Editing a minibinder against the ribose operon repressor

The target is the ribose operon repressor from Enterobacterales.

Target sequence: MMDWAPFDGDSDLIQDNSLLGGDMATRYLIERGYTRIACIAGPLDKTPARLRLEGYREAMNNAKLPIPAGYEITSNFEFGGGFDAMQQLLTHPVRPDAVFVGNDAMAVGVYQSLYQAGATHPTGCGRDRL

Starting binder: PLPVIFEMEVRDPKDPSKREPLSMPLESPKISPRAIRLLAEFARRAEDKTRDEVEELIEEFRRRIAEEQQ

Predicted starting complex, target first:
């Protein structure tokens, strides 16, 4: 029964690569001076998504940067999930200054969310561009 | 502007069962509906490609973006 854990053992072949990917992407942002870095992760029952999030955490911890509550959002590898996750980050009381996104489809959704935030004038936006 | 970096996977040309990470920064200060459509097309066409193939796609999409500005 406990041997039926949802963990996908077949993903071991790409474990180090996904971890490295998340670490390298986050360090890229840290090296550019960003300090409030959020992560939009894929579904954590998929090993690549979990390991990319772990790589992000390692880079943040090694740089001694905090990860505020709400900066790690679990999503689904799809456009809509990326869009909704970015909407949540835009309303966070401590605005992130950079975002690591766990895959390309979610990144498209993130861009759509940022575009809509800049194209509309919600209270406190200021200008119609980001 | 809010910088975004995303992860994608490329196929290892010597072992088709292996994937290598590729981090993609999106550092455009302007986001437009066309840029979003181009990113979506890029993501679809980059599926199951090697690093060299993805680099060729990046060059194609840079040219297409540059042609808009003439």
């Amino acid at each position: 029964m406990m041997d039926w854990a949802p963990f996908d053992g077949d993903s071991d072949l790409i474990q180090d690569n996904s971890l490295l990917g998340g670490d390298m992407a986050t360090r890229y942002l840290i090296e550019r001076g960003y300090t409030r870095i959020a992560c939009i992760a894929g579904p954590l029952d998929k090993t690549p998504a979990r390991l990319r999030l772990e790589g992000y955490r390692e880079a943040m911890n090694n740089a001694k940067l905090p990860i505020p509550a709400g900066y790690e959002i679990t999503s689904n590898f799809e456009f809509g999930g990326g869009f909704d996750a970015m909407q949540q980050l835009l309303t966070h009381p401590v605005r992130p200054d950079a975002v690591f996104v766990g895959n390309d489809a979610m990144a498209v959704g993130v861009y759509q969310s940022l575009y809509q935030a800049g194209a509309t004038h919600p209270t406190g936006c200021g200008r119609d561009r980001l | 502007p809010l910088p975004v970096i995303f992860e994608m996977e490329v196929r290892d040309p010597k072992d088709p069962s292996k994937r290598e990470p590729l981090s993609m920064p999106l550092e455009s200060p302007k986001i437009s509906p066309r840029a979003i459509r181009l990113l979506a097309e890029f993501a679809r066409r980059a599926e199951d490609k090697t690093r060299d193939e993805v680099e060729e796609l990046i060059e194609e999409f840079r040219r297409r973006i540059a042609e808009e500005q003439q």

All structures here are computed, and every effect described comes from a prediction of the interface rather than a measurement.

1. When I36L is introduced into the parent (the best design so far, here the starting binder), predicted binding is greatly weakened. I36, in the binder's first helix, rests against target Y111, Q112 and Y115. Leucine loses Y115, the binder moves, and its A40 leaves target V108. The site seems sensitive to where the side chain branches.

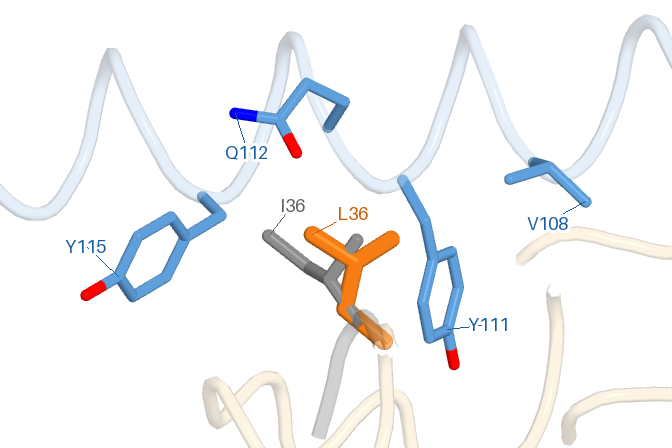
I36L beside target V108, Y111, Q112 and Y115, with the old side chain gray, the new one orange and target residues blue. Only one of the repeated predictions is pictured each time, with dashes for its possible hydrogen bonds; some don't hold up in repeat predictions, and the text doesn't count them.

2. Looking at E20F, the predicted binding verdict is neutral. E20, on the binder's second strand, only grazes target N17, and after some repositioning the phenylalanine only grazes target F7. Neither side chain seems to contribute much, and the parent stays.

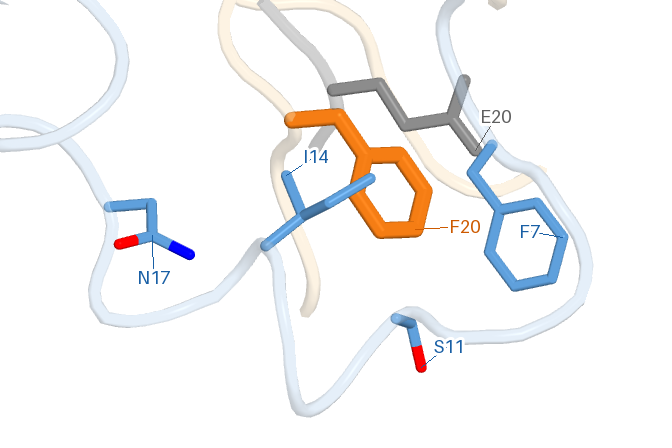
E20F with target F7, S11, I14 and N17.

3. Under E7W, the computed affinity moves sharply downward. E7, on the binder's first strand, lies against target G21, R52 and F100 and forms a backbone hydrogen bond with V101. Tryptophan keeps all of this, so the contacts don't explain the drop. Losing a negative charge near the arginine may matter, as may the added bulk.

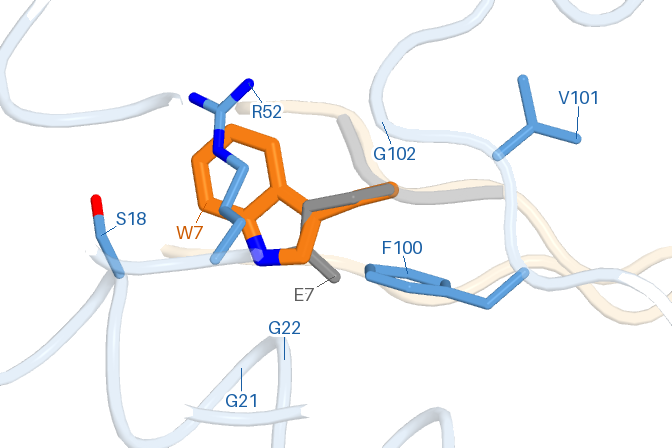
E7W among target G21, R52, F100, V101 and G102.

4. What is modeled in this case is E7A with I31M, and the pair appears to impair binding. The binder shifts, and alanine trades target G21 for G102 while keeping the backbone bond. In a binder loop, I31 reaches target Y111, L114 and Y115, whereas methionine retains only Y111. Either the missing charge or the thinner hydrophobic contact could be responsible.

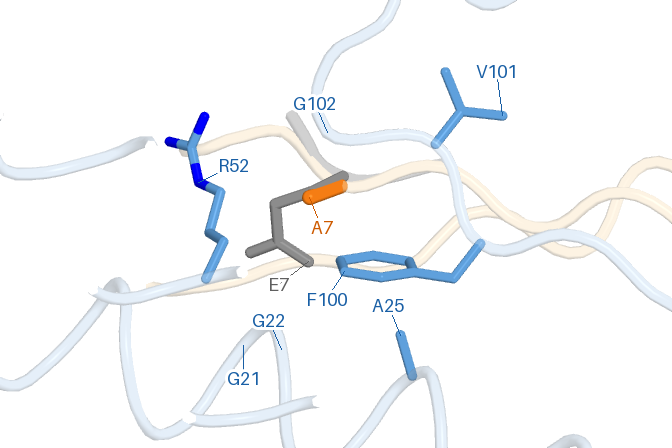
E7A near target G21, R52, F100, V101 and G102.

5. When P1V and E27H go into the parent, predicted binding is weakened. Binder position 1 has no lasting contact either way, and loop position 27 goes from brushing target Y111 to brushing A5 and P6. The binder resettles, with its P21, M24 and L26 picking up target D16, F7 and P6, respectively. These gains leave the decline unexplained.

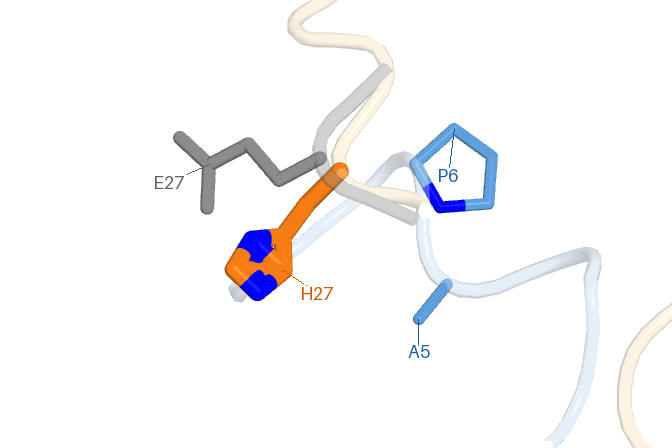
E27H near target A5 and P6, with the old binder laid onto the new pose.

6. Looking at L26K with I36V, the predicted verdict is strongly unfavorable. Binder loop residue L26 leans on target Y111, but the lysine instead lies against target Y28 and makes a backbone hydrogen bond to it. The shorter valine at 36 loses target Y115. Farther away, binder L2 leaves target M86 and D97, and binder I5 leaves F100. Both edits remove nonpolar contact with tyrosines, so either may contribute.

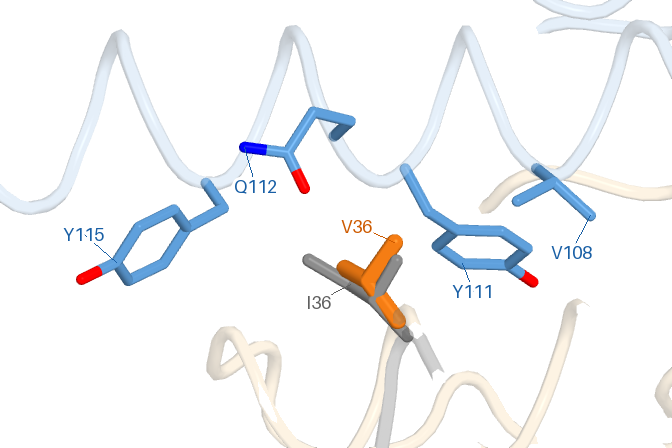
I36V with target V108, Y111, Q112 and Y115.

7. Under E7L, the modeled affinity moves downward. Like tryptophan, leucine preserves the contacts with target G21, R52 and F100 and the backbone bond to V101. Small, medium and large uncharged replacements have now all appeared in poorer mutants. I infer that an acid suits the neighborhood of R52, although binder E9 is the residue that makes the salt bridge.

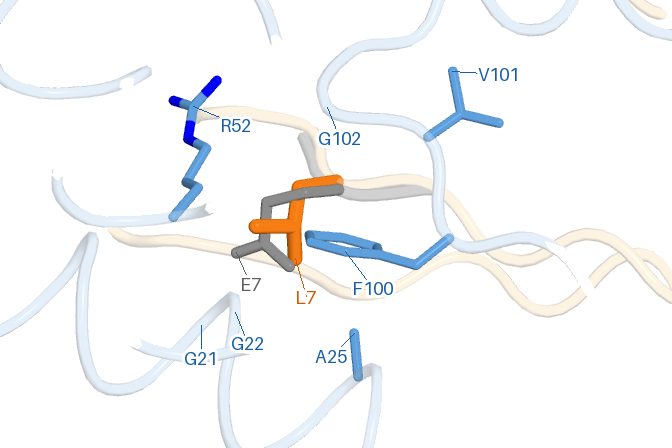
E7L beside target G21, R52, F100 and V101.

8. Modeled next is I36M, and it appears to impair binding severely. Methionine still reaches target Y111, Q112 and Y115, and the only loss is the distant contact between binder L2 and target M86. Touching Y115 is evidently not enough. Isoleucine's particular combination of length and branching may fit better than leucine, valine or flexible methionine.

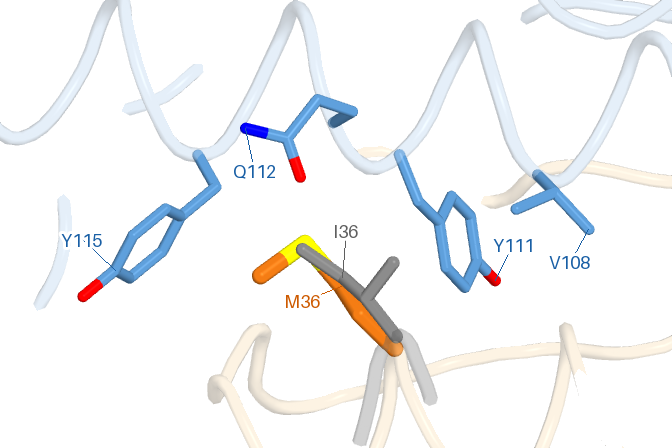
I36M against target V108, Y111, Q112 and Y115.

9. When I5V and F6L are introduced on the binder's first strand, binding is predicted to weaken. Valine keeps the backbone bonds to target V99 and V101 and still meets A25, L29 and F100, but loses Y28. Leucine retains target N103, D104 and A107 but gives up V101, which binder V4 picks up. The strand pairing survives, so the smaller side chains probably fill the surface less well.

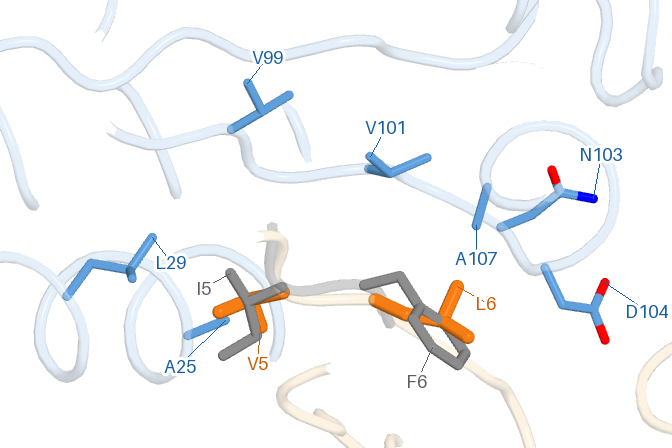
I5V and F6L with target A25, L29, V99, V101, N103, D104 and A107.

10. For F6L with E7L, the computed verdict is strongly unfavorable. Binder position 7 keeps its contacts, while the leucine at 6 loses target V101 and A107, and binder V4 again takes up V101. Since E7L alone costs less, the aromatic ring at 6 probably makes a contribution of its own.

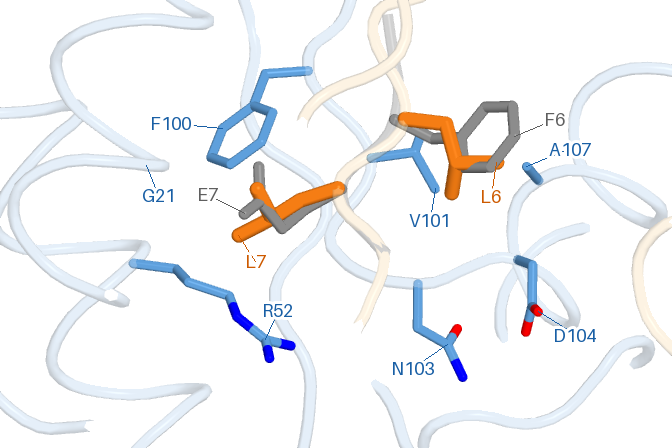
F6L and E7L with target G21, R52, F100, V101, N103, D104 and A107.

11. Under L2F, the predicted affinity falls. L2, just before the binder's first strand, nestles among target M86, D97, A98, V99 and L114. Phenylalanine keeps these and adds P96, while binder P3 and V4 gain target L29 and V99, respectively. The contacts offer no reason for the loss, though a rigid ring may fit less comfortably.

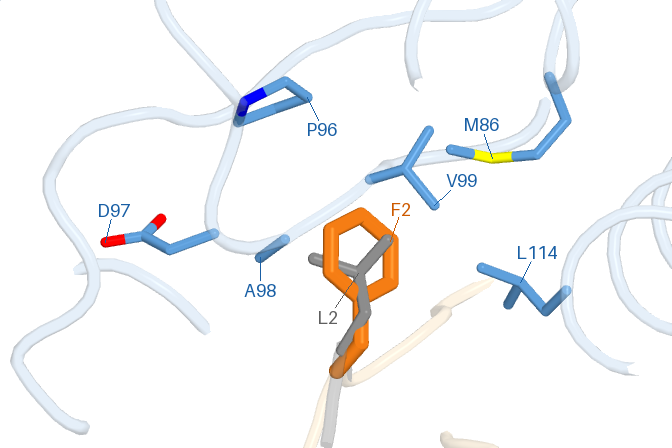
L2F among target M86, P96, D97, A98, V99 and L114.

12. Here the model has L26M with A40V, and binding appears heavily impaired. The binder moves, and methionine loses target Y111 without finding a stable replacement. In the binder's first helix, valine meets target V108 just as alanine does. Losing Y111 echoes the L26K mutant, but neither edit at 26 is tested alone, and crowding at 40 is also possible.

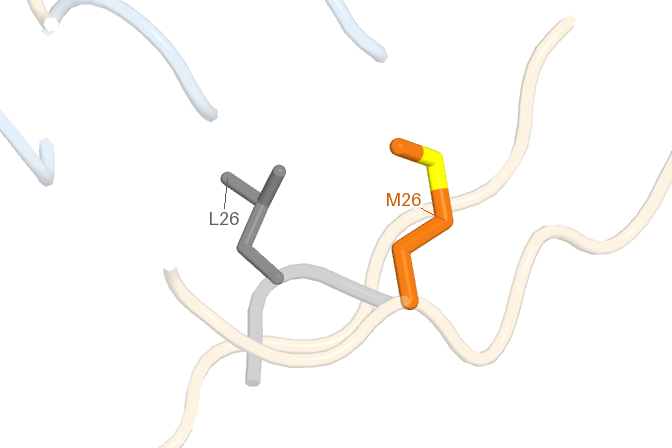
L26M, with the old binder laid onto the new pose and no target residue close enough to draw.

13. When I5V and P33W are introduced, predicted binding is weakened. This time valine keeps target Y28 but loses F100, so both I5V mutants give up an aromatic neighbor. P33, in the binder's first helix, sits against target Y115, which the much larger tryptophan hardly reaches. Either loss could account for the result.

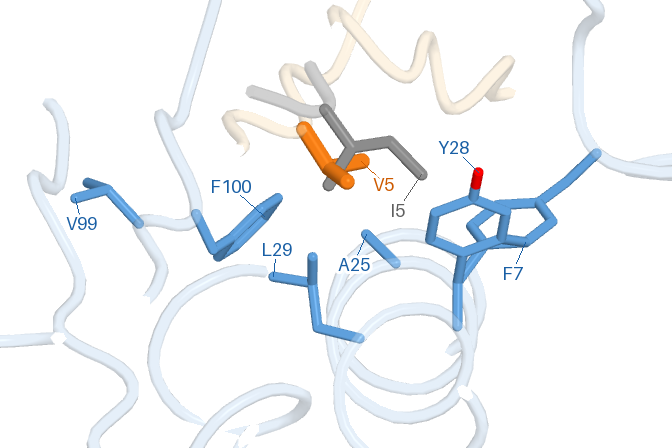
I5V with target F7, A25, Y28, L29, V99 and F100.

14. Looking at A43N, the modeled verdict is neutral. A43, farther along the same binder helix, touches target D104. With some movement of the binder, asparagine keeps that contact and adds a hydrogen bond to the D104 backbone. The bond may only repay the cost of taking an amide out of water. The parent is still the starting binder.

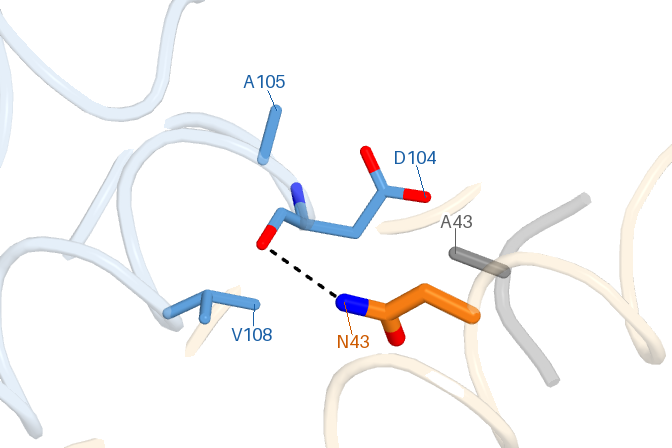
A43N near target D104, A105 and V108.

15. Under P1S with P3Q, the predicted affinity moves upward. Serine just brushes target D97. On the binder's first strand, glutamine keeps proline's contacts with target Y34 and A98 and its backbone bond to V99, and adds L29 and a backbone bond to D97. As the binder adjusts, its L2 gains target P96 and its V4 gains V99. Proline has no backbone NH to donate, so replacing it plausibly extends the strand pairing, though the edits aren't tested separately. This mutant becomes the parent.

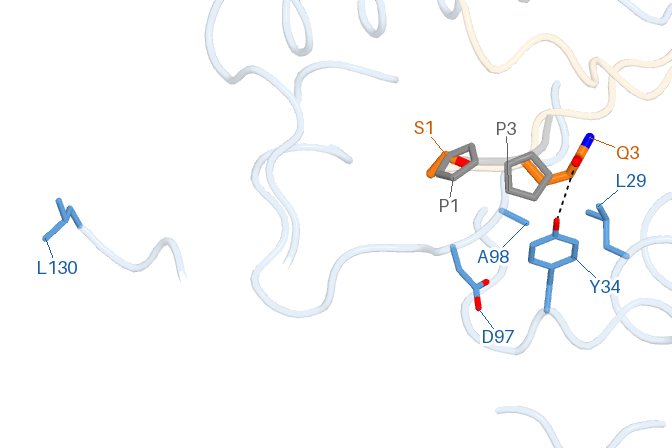
P1S and P3Q with target L29, Y34, D97, A98 and L130.

16. What is modeled on this parent is M24L with I36L, and the pair appears to impair binding. Position 24, on the binder's second strand, has no consistent contact before or after. Leucine at 36 again loses target Y115, and binder A40 and V4 leave target V108 and V110. Binder L2, E7 and M8 gain target A98, G102 and D104, respectively, apparently without making up the difference. Given its earlier result, I36L is the likelier cause.

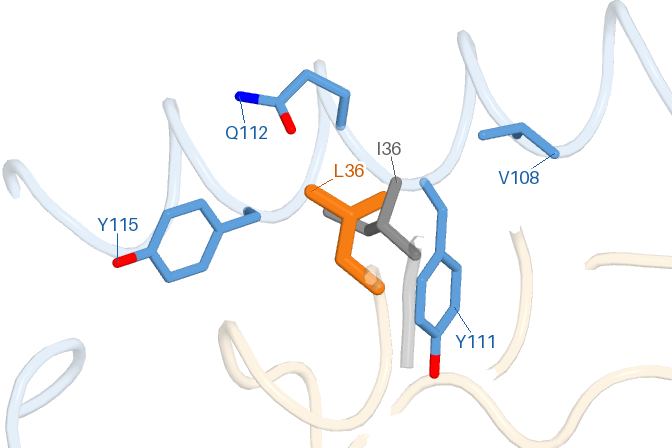
I36L near target V108, Y111, Q112 and Y115.

17. When A43I is introduced into the parent, predicted binding is improved. Isoleucine touches target D104, as alanine does, and may cover that spot more fully with nonpolar surface than alanine or asparagine. The binder also repositions: its L2 gains target A98, its A40 leaves V108, and its E9 moves away from the like-charged target D16. The benefit could therefore be partly indirect. This edit is kept.

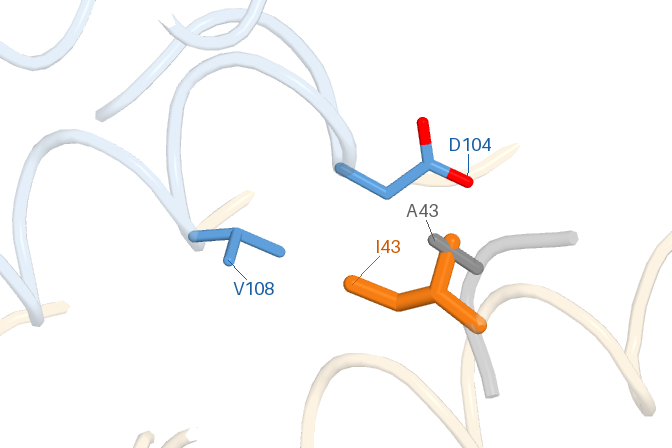
A43I with target D104 and V108.

The best design overall carries P1S, P3Q and A43I. It is predicted to bind better than the starting binder, and its interface is modeled with confidence.

Final binder: SLQVIFEMEVRDPKDPSKREPLSMPLESPKISPRAIRLLAEFIRRAEDKTRDEVEELIEEFRRRIAEEQQ

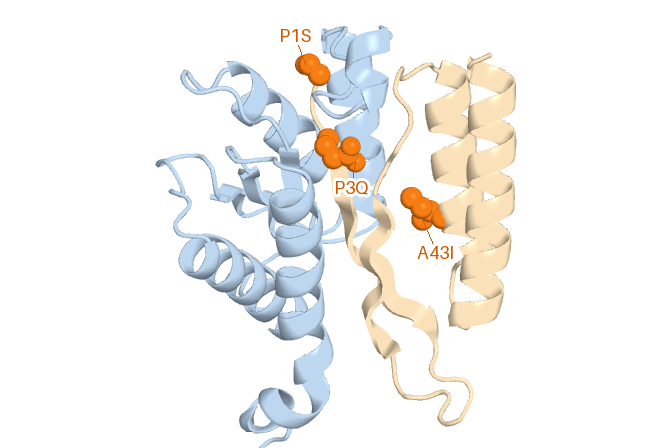
The final complex, with the target pale blue, the binder pale orange and the side chains that differ from the start as orange spheres.

For this target, the predictions favor a binder strand that pairs its backbone with target D97, V99 and V101. Along it, they favor leucine at binder position 2, glutamine rather than proline at 3 (tested together with S1), isoleucine at 5 and phenylalanine at 6. Glutamate is preferred at 7, near target R52, with binder E9 supplying the salt bridge. In the final model, binder Q3 also hydrogen bonds to target Y34.

The other main patch is the target helix running from D104 to Y115, where the predictions favor closely fitting nonpolar side chains. Binder I36 is the best-supported choice, and isoleucine is preferred at 43. Binder L26, I31 and P33 look worth keeping, though they are only changed in paired edits. The things to avoid are other hydrophobic shapes at 36, an uncharged residue at 7, a ring at 2 and probably smaller side chains at 5 and 6. An added contact or hydrogen bond does not by itself bring stronger predicted binding.